Q: What is the target, and where does the binder sit on it?

A: It is a DUF1508 domain-containing protein from Gammaproteobacteria, possibly one domain of a larger chain. The binder, a nanobody, sits on a patch of helices and neighbouring loops. All structures and binding effects here are predicted, not measured.

Q: I have this target sequence: MASKYKLFKGTDGQYYFSLTAENGERILQSEGYLQKAGAQNGIQSCRAHSPVDWNYKQHQSLSGFWFTLTAVNGQVIGRSEMYVSAAGRDNGIAAVKRCGPFAPVEDLTPASAY

And this starting nanobody: DVQLVESGGGLVQAGGSLRVSCAASGRTFSINTMGWFRQAPGKEREFVAAIRWSDGSTYYADSVKGRFTISRDSAKNTVYLQMNSLKPEDTAVYYCAALVVTIDSDTGAITADVYWGQGTQVTVSS

A model of the two together, with the target as the first chain:
Amino acid sequence: MASKYKLFKGTDGQYYFSLTAENGERILQSEGYLQKAGAQNGIQSCRAHSPVDWNYKQHQSLSGFWFTLTAVNGQVIGRSEMYVSAAGRDNGIAAVKRCGPFAPVEDLTPASAY
Amino acid sequence: DVQLVESGGGLVQAGGSLRVSCAASGRTFSINTMGWFRQAPGKEREFVAAIRWSDGSTYYADSVKGRFTISRDSAKNTVYLQMNSLKPEDTAVYYCAALVVTIDSDTGAITADVYWGQGTQVTVSS
């Protein structure tokens, strides 16, 4: 299974992207965007920022471990799932670095009614 | 536009070594990252290795770590993949990829385009 960006419209009417690894696991999830173009720009930002270690912020709490990928202007590009360990979080970061620059986009948003 | 041309593929016995190259031409000044993917018959294209152009940082698939080395010659806009300790499982068409990133200085808008080469065949005999 190849890695993909999935561009989709949520039930709230907003547009999102997610990045999936080669095993189909979601490794990064965007915020919601009011317009499709915003989510498309988010994918472009993810490609550009994903290769660079210092764009990742590592987090932990009593609920587990996660990371965010941030743009140079401080905006959050996307957030990982919750991991049970720091090692899992680190593997997730490695996956985003591997997949983010080159993954093709699967556009799942509603097109025309046809 | 960026054009990518792979070369250096061929037939090699297991345990052997091979080096493939990918030369980029066209609008190459905005190359952000270059990498290698491979596709065996009947399988999906899989990530092999990548190198970030600005600082030379490298990333490898687990299946090739310690055996393959990605490197670059930025003056020639060329990326290399040195493949050592080759196994029959490494048999595939190897594709070069380039991520080209531009940022509009006025708006901050990012354009990130991916370009692919035509591939070069690597065959590892047992």

How are the variants described?

A: Numbering is sequential along each chain, not by an antibody scheme. Every mutation is in the binder, and each variant is compared with the parent sequence, the best design up to that point.

Q: The first variant combines Gly35Thr, Ala50Val, Leu99Ile and Ile110Val. Gly35 and Ala50 graze target Phe102. In CDR3, Leu99 rests against target Arg47, Pro101 and Phe102, and Ile110 against target Ser45. What happens?

A: It ranks far lower, with no reliable bound arrangement. Larger side chains at 35 and 50 may crowd target Phe102, but the four effects cannot be separated.

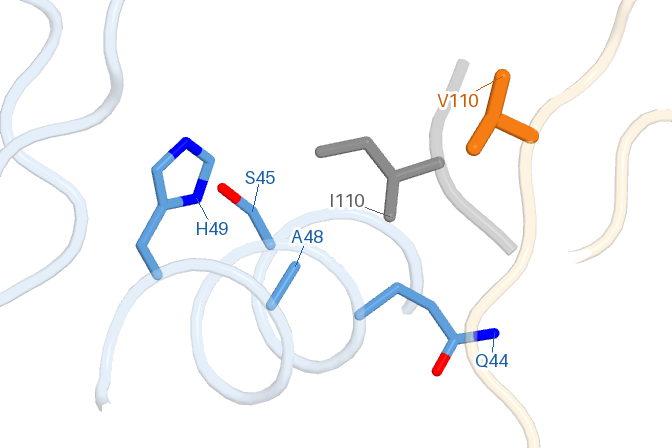
Ile110Val is overlaid on the parent pose near target Gln44, Ser45, Ala48 and His49, with the old side chain gray, the new one orange and target residues blue. Throughout, dashed lines are the polar contacts of just the one model drawn; the text follows the consensus of the predictions, so the two can differ.

Q: What about Thr33Ser, Tyr59Asn, Leu99Gly and Ile110Met? Thr33, in CDR1, touches target Phe102. Tyr59, in CDR2, hydrogen-bonds to the backbone of target Pro51 and leans on target Lys97.

A: Predicted binding is greatly reduced, and the nanobody cannot be placed with confidence. Three of these mutations shrink contacting side chains, so lost packing is a plausible cause.

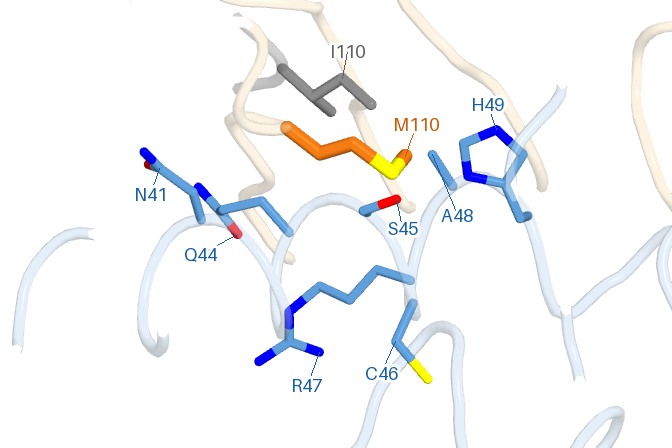
Ile110Met is overlaid on the parent pose beside target Gln44, Ser45 and Ala48.

Q: And Thr33Pro, Tyr59Phe, Leu99Val and Ile110Pro, replacing those same contact residues?

A: This also ranks far lower and gives no dependable complex. The prolines could distort the binding loops, though neither is tested alone.

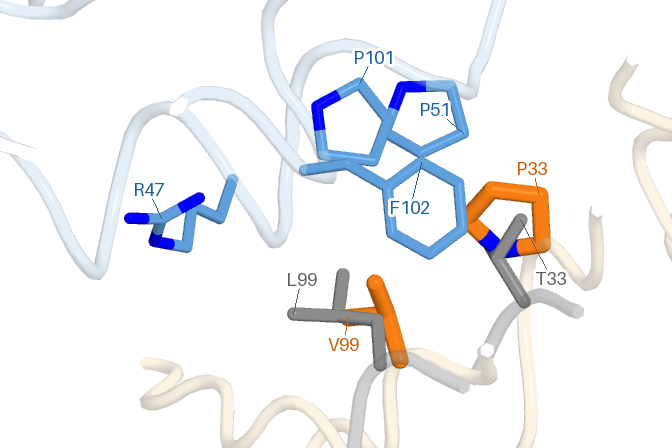
Leu99Val and Thr33Pro are shown with target Arg47, Pro51, Pro101 and Phe102.

Q: Val114, in CDR3, lies against target Arg47 and Phe102. What does Val114Tyr do?

A: It is predicted to weaken binding severely. The new contacts are too uncertain to describe, but an aromatic ring probably needs more room than this position offers.

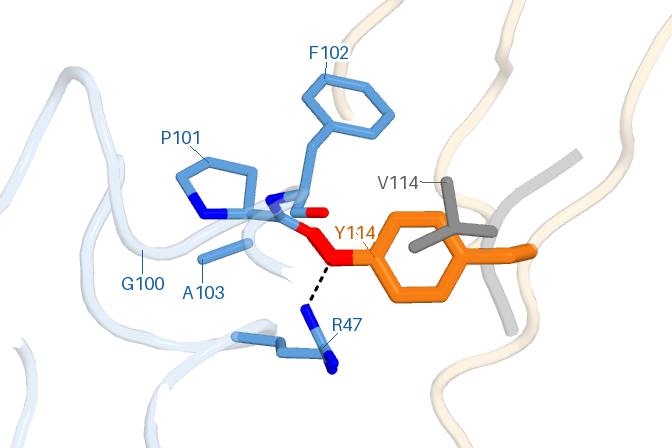
Val114Tyr appears beside target Arg47, Pro101 and Phe102.

Q: How does Tyr59Ile fare, replacing the tyrosine that meets target Pro51 and Lys97?

A: Predicted binding is improved, and this becomes the parent sequence. Ile59 packs against target Lys97 and Arg98. The tyrosine's hydrogen bond is gone, as is the contact between binder Ile110 and target Ser45. Lysine and arginine have long hydrocarbon stems, and a branched nonpolar side chain may fit them well enough to outweigh those losses.

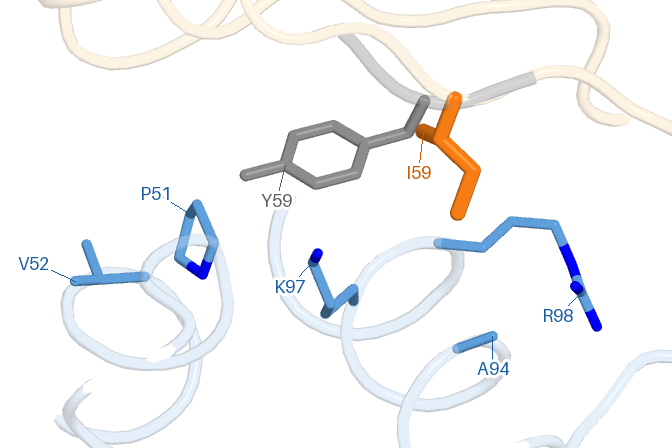
Tyr59Ile is shown with target Pro51, Lys97 and Arg98.

Q: What about Val114Ile, lengthening the valine next to target Arg47 and Phe102?

A: Predicted binding is essentially unchanged, so the parent sequence keeps valine. Isoleucine touches the same partners, suggesting that the extra carbon fits. Elsewhere, binder Ile110 regains target Ser45, while binder Arg52 loses a hydrogen bond it makes in the parent to the backbone of target Pro51.

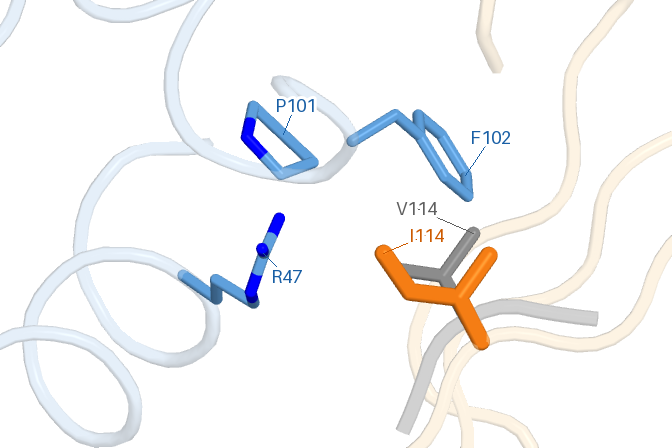
Val114Ile is drawn beside target Arg47, Pro101 and Phe102.

Q: Val101, in CDR3, touches target Ala48. What follows from Val101Thr?

A: The variant ranks lower. Threonine still reaches target Ala48 and has much the same shape, but it swaps a methyl for a hydroxyl. That polar group is probably a poorer partner for alanine's side chain, which offers no hydrogen bond to replace those made with water.

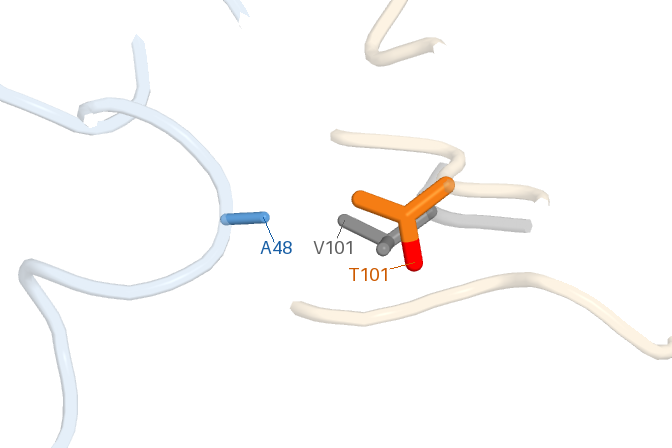
Val101Thr is shown next to target Ala48.

Q: And Val114Leu, back at the contact with target Arg47 and Phe102?

A: Predicted binding drops sharply. Leu114 keeps target Phe102 but loses target Arg47, and binder Leu99 also comes away from that phenylalanine. Since isoleucine is the same size and is tolerated, shape seems responsible: leucine branches one carbon farther from the backbone.

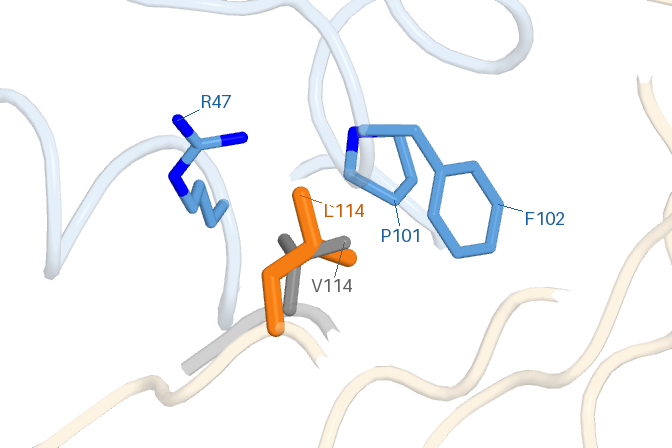
Val114Leu appears with target Arg47, Pro101 and Phe102.

Q: Thr33 rests on target Phe102. What does Thr33Ile do?

A: It is predicted to strengthen binding and joins Tyr59Ile in the parent sequence. Ile33 touches target Pro101 as well as Phe102, and its larger nonpolar surface probably suits those rings. The gain comes even though binder Arg52 loses its hydrogen bond and packing with target Pro51, and binder Leu99 loses target Phe102.

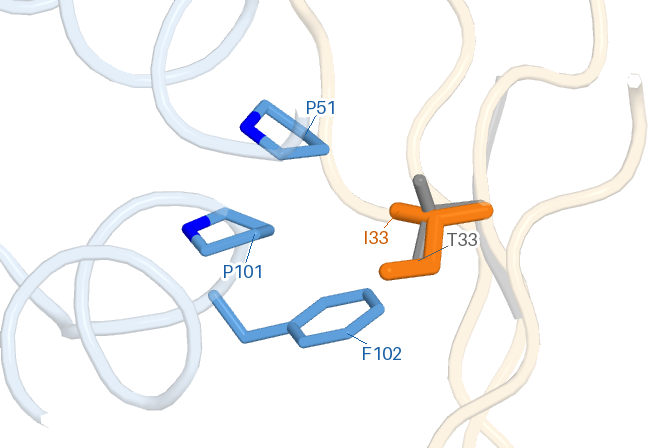
Thr33Ile is shown with target Pro51, Pro101 and Phe102.

Q: Next come Met34Leu, Ala98Glu, Ala112Ser and Val114Thr. Met34 and Ala98 only brush target Phe102, Ala112 meets target Gln44 and Arg47, and Val114 meets target Arg47 and Phe102. How does this compare?

A: It ranks far below the parent sequence, without a trustworthy pose. Adding a charge and two hydroxyls around largely nonpolar contacts may be costly, although no single mutation can be blamed.

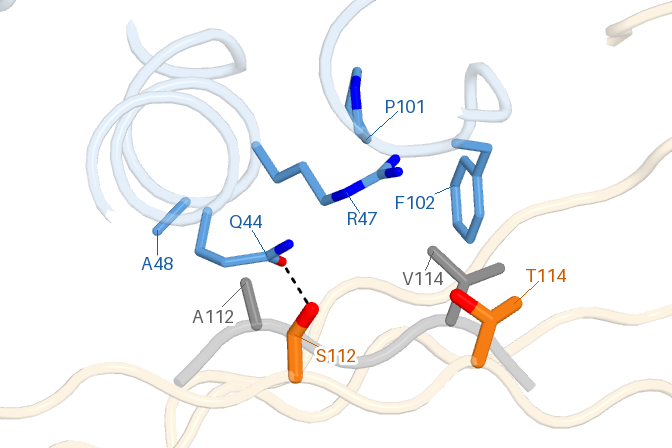
Ala112Ser and Val114Thr are drawn with target Gln44, Arg47 and Phe102.

Q: The binder's framework residue Ala97 also contacts target Phe102. What about Ala97Tyr?

A: Predicted binding is much reduced, and no clear complex emerges. The small alanine probably leaves room for the target's ring, room that tyrosine would fill.

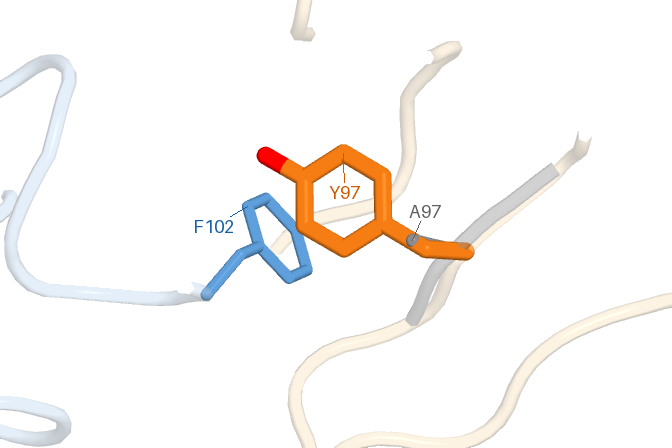
Ala97Tyr is overlaid on the parent pose beside target Phe102.

Q: Another variant combines Phe29Ser, Arg52Leu, Ala109Glu and Val114Ile. Phe29 and Ala109 have no lasting target contact, Arg52 in CDR2 now touches target Val52, and Val114 still touches target Arg47 and Phe102. What is the result?

A: It ranks higher, and all four mutations enter the parent sequence. Leu52 settles against target Pro51, Ile114 keeps the valine's partners, and Ser29 and Glu109 make no consistent contact. Binder Leu99 recovers target Phe102, and binder Ile110 recovers target Ser45. Nonpolar packing by Leu52 is a reasonable explanation, given that Val114Ile alone made little difference earlier, but no variant isolates it.

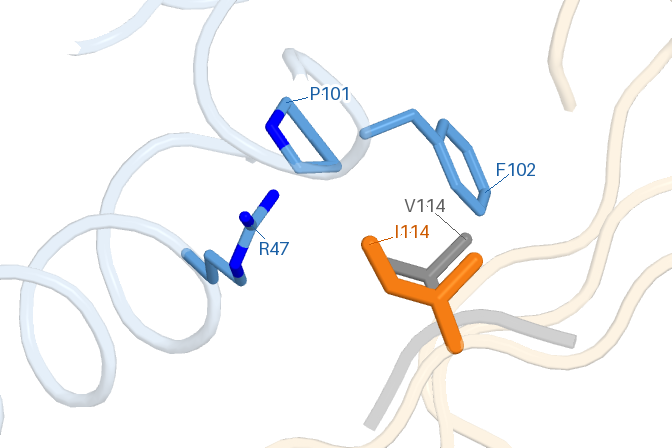
Val114Ile is shown against target Arg47, Pro101 and Phe102.

Q: Ile33 now contacts target Pro51, Pro101 and Phe102. What happens with Ile33Asp?

A: It is predicted to weaken binding greatly, leaving the nanobody's placement uncertain. Burying a carboxylate among nonpolar rings is likely to be costly, which agrees with isoleucine outranking threonine here.

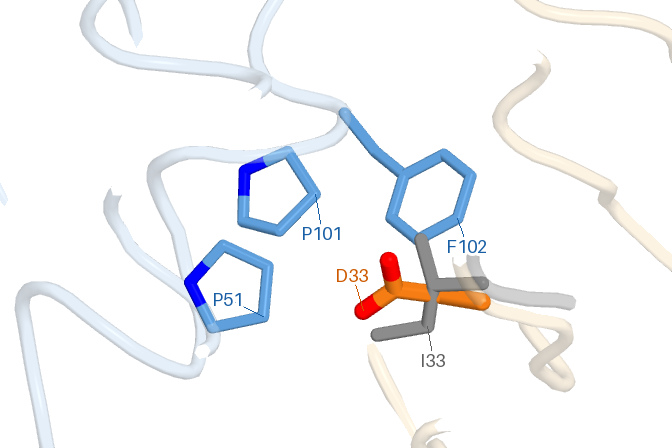
Ile33Asp appears with target Pro51, Pro101 and Phe102.

Q: And Leu52Tyr, replacing the leucine on target Pro51?

A: That ranks far lower. Tyr52 keeps target Pro51 and adds target Lys97, while binder Ile110 loses target Ser45. These contacts do not readily explain so large a drop, though the bulkier ring might shift the nanobody's seating.

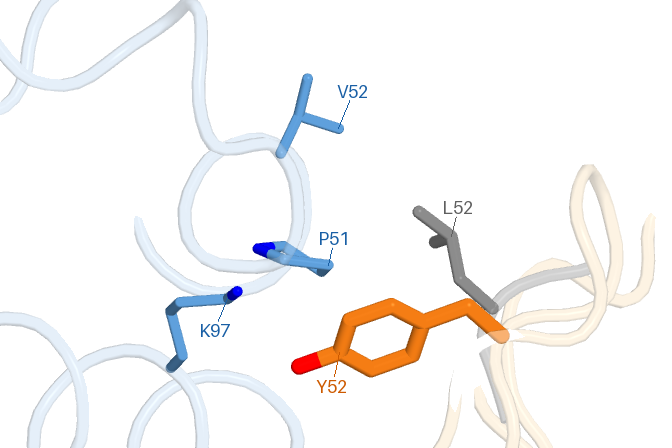
Leu52Tyr is drawn with target Pro51, Val52 and Lys97.

Q: What about Ile33Asn, Leu99Asn, Thr111Gly and Ile114Met? Ile33, Leu99 and Ile114 all contact target Phe102, while Thr111 skims target Gln44.

A: Predicted binding falls steeply, and there is no reliable pose to inspect. Two polar amides replace nonpolar neighbours of target Phe102, which could account for it, but the other mutations may contribute.

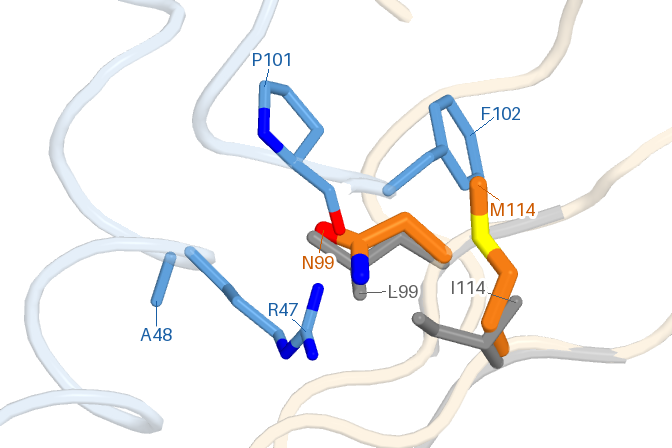
Leu99Asn and Ile114Met are overlaid on the parent pose near target Arg47, Ala48, Pro101 and Phe102.

Q: Then take Ile59Val, Leu99Ser, Ala112Val and Ile114Thr. Ile59 lies on target Lys97 and Arg98, and Leu99 and Ile114 share target Arg47 and Phe102. Ala112 touches target Gln44 and Arg47, with its backbone hydrogen-bonded to that glutamine. How does this fare?

A: It ranks much lower, with the bound geometry unresolved. It trims three nonpolar contacts and enlarges a small residue, so both gaps and crowding are possible causes.

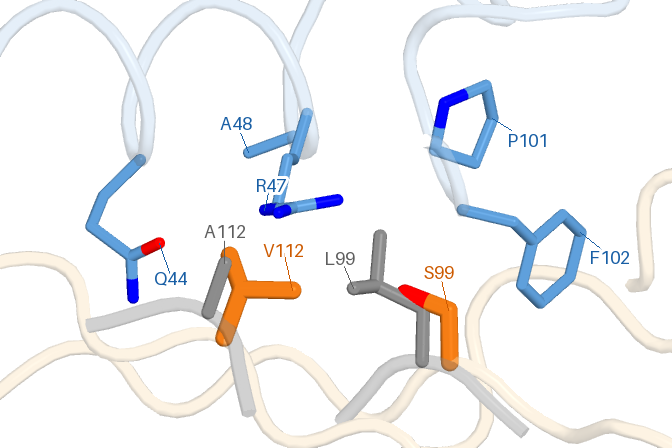
Ala112Val and Leu99Ser are shown with target Gln44, Arg47, Pro101 and Phe102.

Q: What does Ile114Pro do at the contact with target Arg47 and Phe102?

A: It ranks about level, and the parent sequence stays. Proline holds both contacts, and binder Trp116 now reaches target Phe102. Its compact nonpolar ring apparently fills this space about as well as isoleucine.

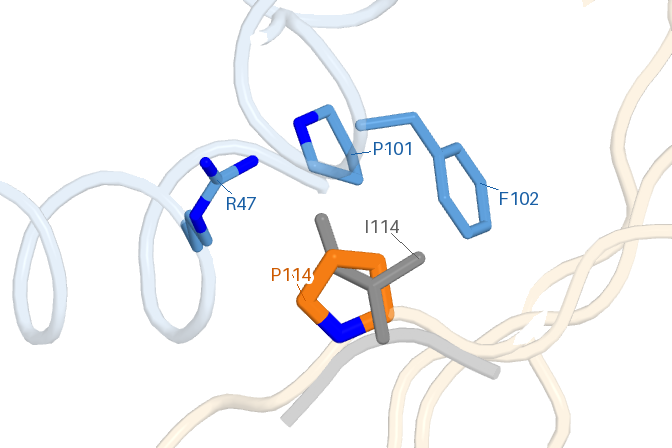
Ile114Pro appears beside target Arg47, Pro101 and Phe102.

Q: Ile110 touches target Ser45. What about Ile110Thr?

A: Predicted binding is about the same, and the mutation is not carried forward. Thr110 contacts target Gln44 as well as Ser45. These polar neighbours may explain why a hydroxyl is tolerated here but not at binder position 101.

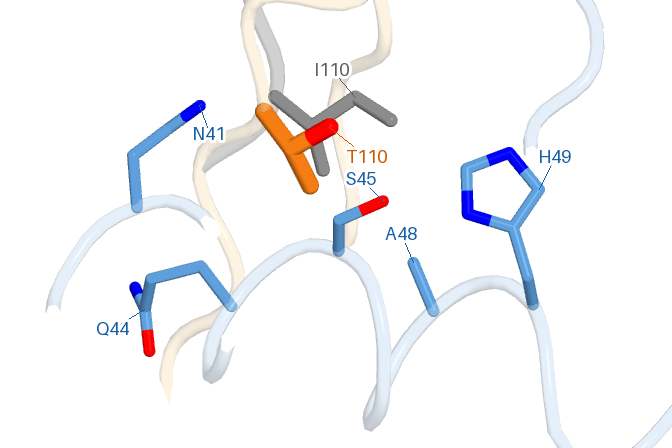
Ile110Thr is drawn with target Asn41, Gln44, Ser45, Ala48 and His49.

Q: Which design is best overall?

A: The one carrying Phe29Ser, Thr33Ile, Arg52Leu, Tyr59Ile, Ala109Glu and Val114Ile. It ranks far above the start, and its interface is predicted with confidence. Its sequence is: DVQLVESGGGLVQAGGSLRVSCAASGRTSSINIMGWFRQAPGKEREFVAAILWSDGSTIYADSVKGRFTISRDSAKNTVYLQMNSLKPEDTAVYYCAALVVTIDSDTGEITADIYWGQGTQVTVSS

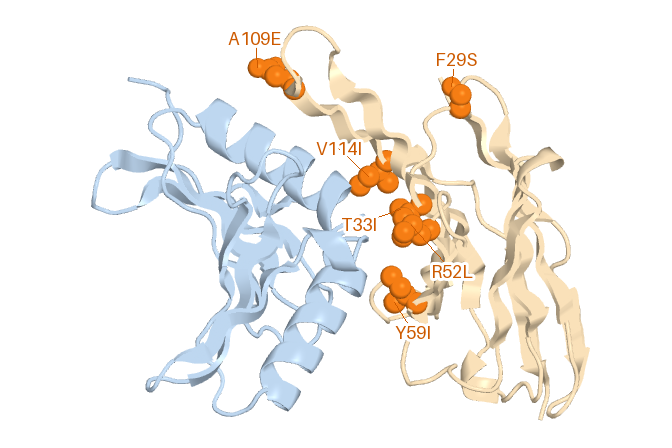
The whole final complex has the target in pale blue and the binder in pale orange, with side chains that differ from the start as orange spheres.

Q: So what does this target want from a binder?

A: The predictions favor a close-fitting nonpolar surround for target Phe102, built from binder Ile33, Phe37, Ala97, Leu99 and Ile114. Position 33 does best with isoleucine, which also covers target Pro51 and Pro101. Position 97 appears to need a small residue, and 114 accepts valine, isoleucine or proline.

Around that centre, they favor binder Ile59 against target Lys97 and Arg98, and binder Val101 against target Ala48. Binder Leu52 on target Pro51 outranks tyrosine, though its advantage over arginine is not isolated. Position 110 takes isoleucine or threonine. The best design also keeps hydrogen bonds from the binder's Ala112 backbone to target Gln44 and from binder Glu44 to the target's Ala2 backbone, plus binder Phe47 against target Arg98, none of them probed alone.

The predictions argue against tyrosine at binder positions 52, 97 and 114, leucine at 114, aspartate at 33 and threonine at 101. They mostly favor modestly sized nonpolar side chains whose shape matches the space available.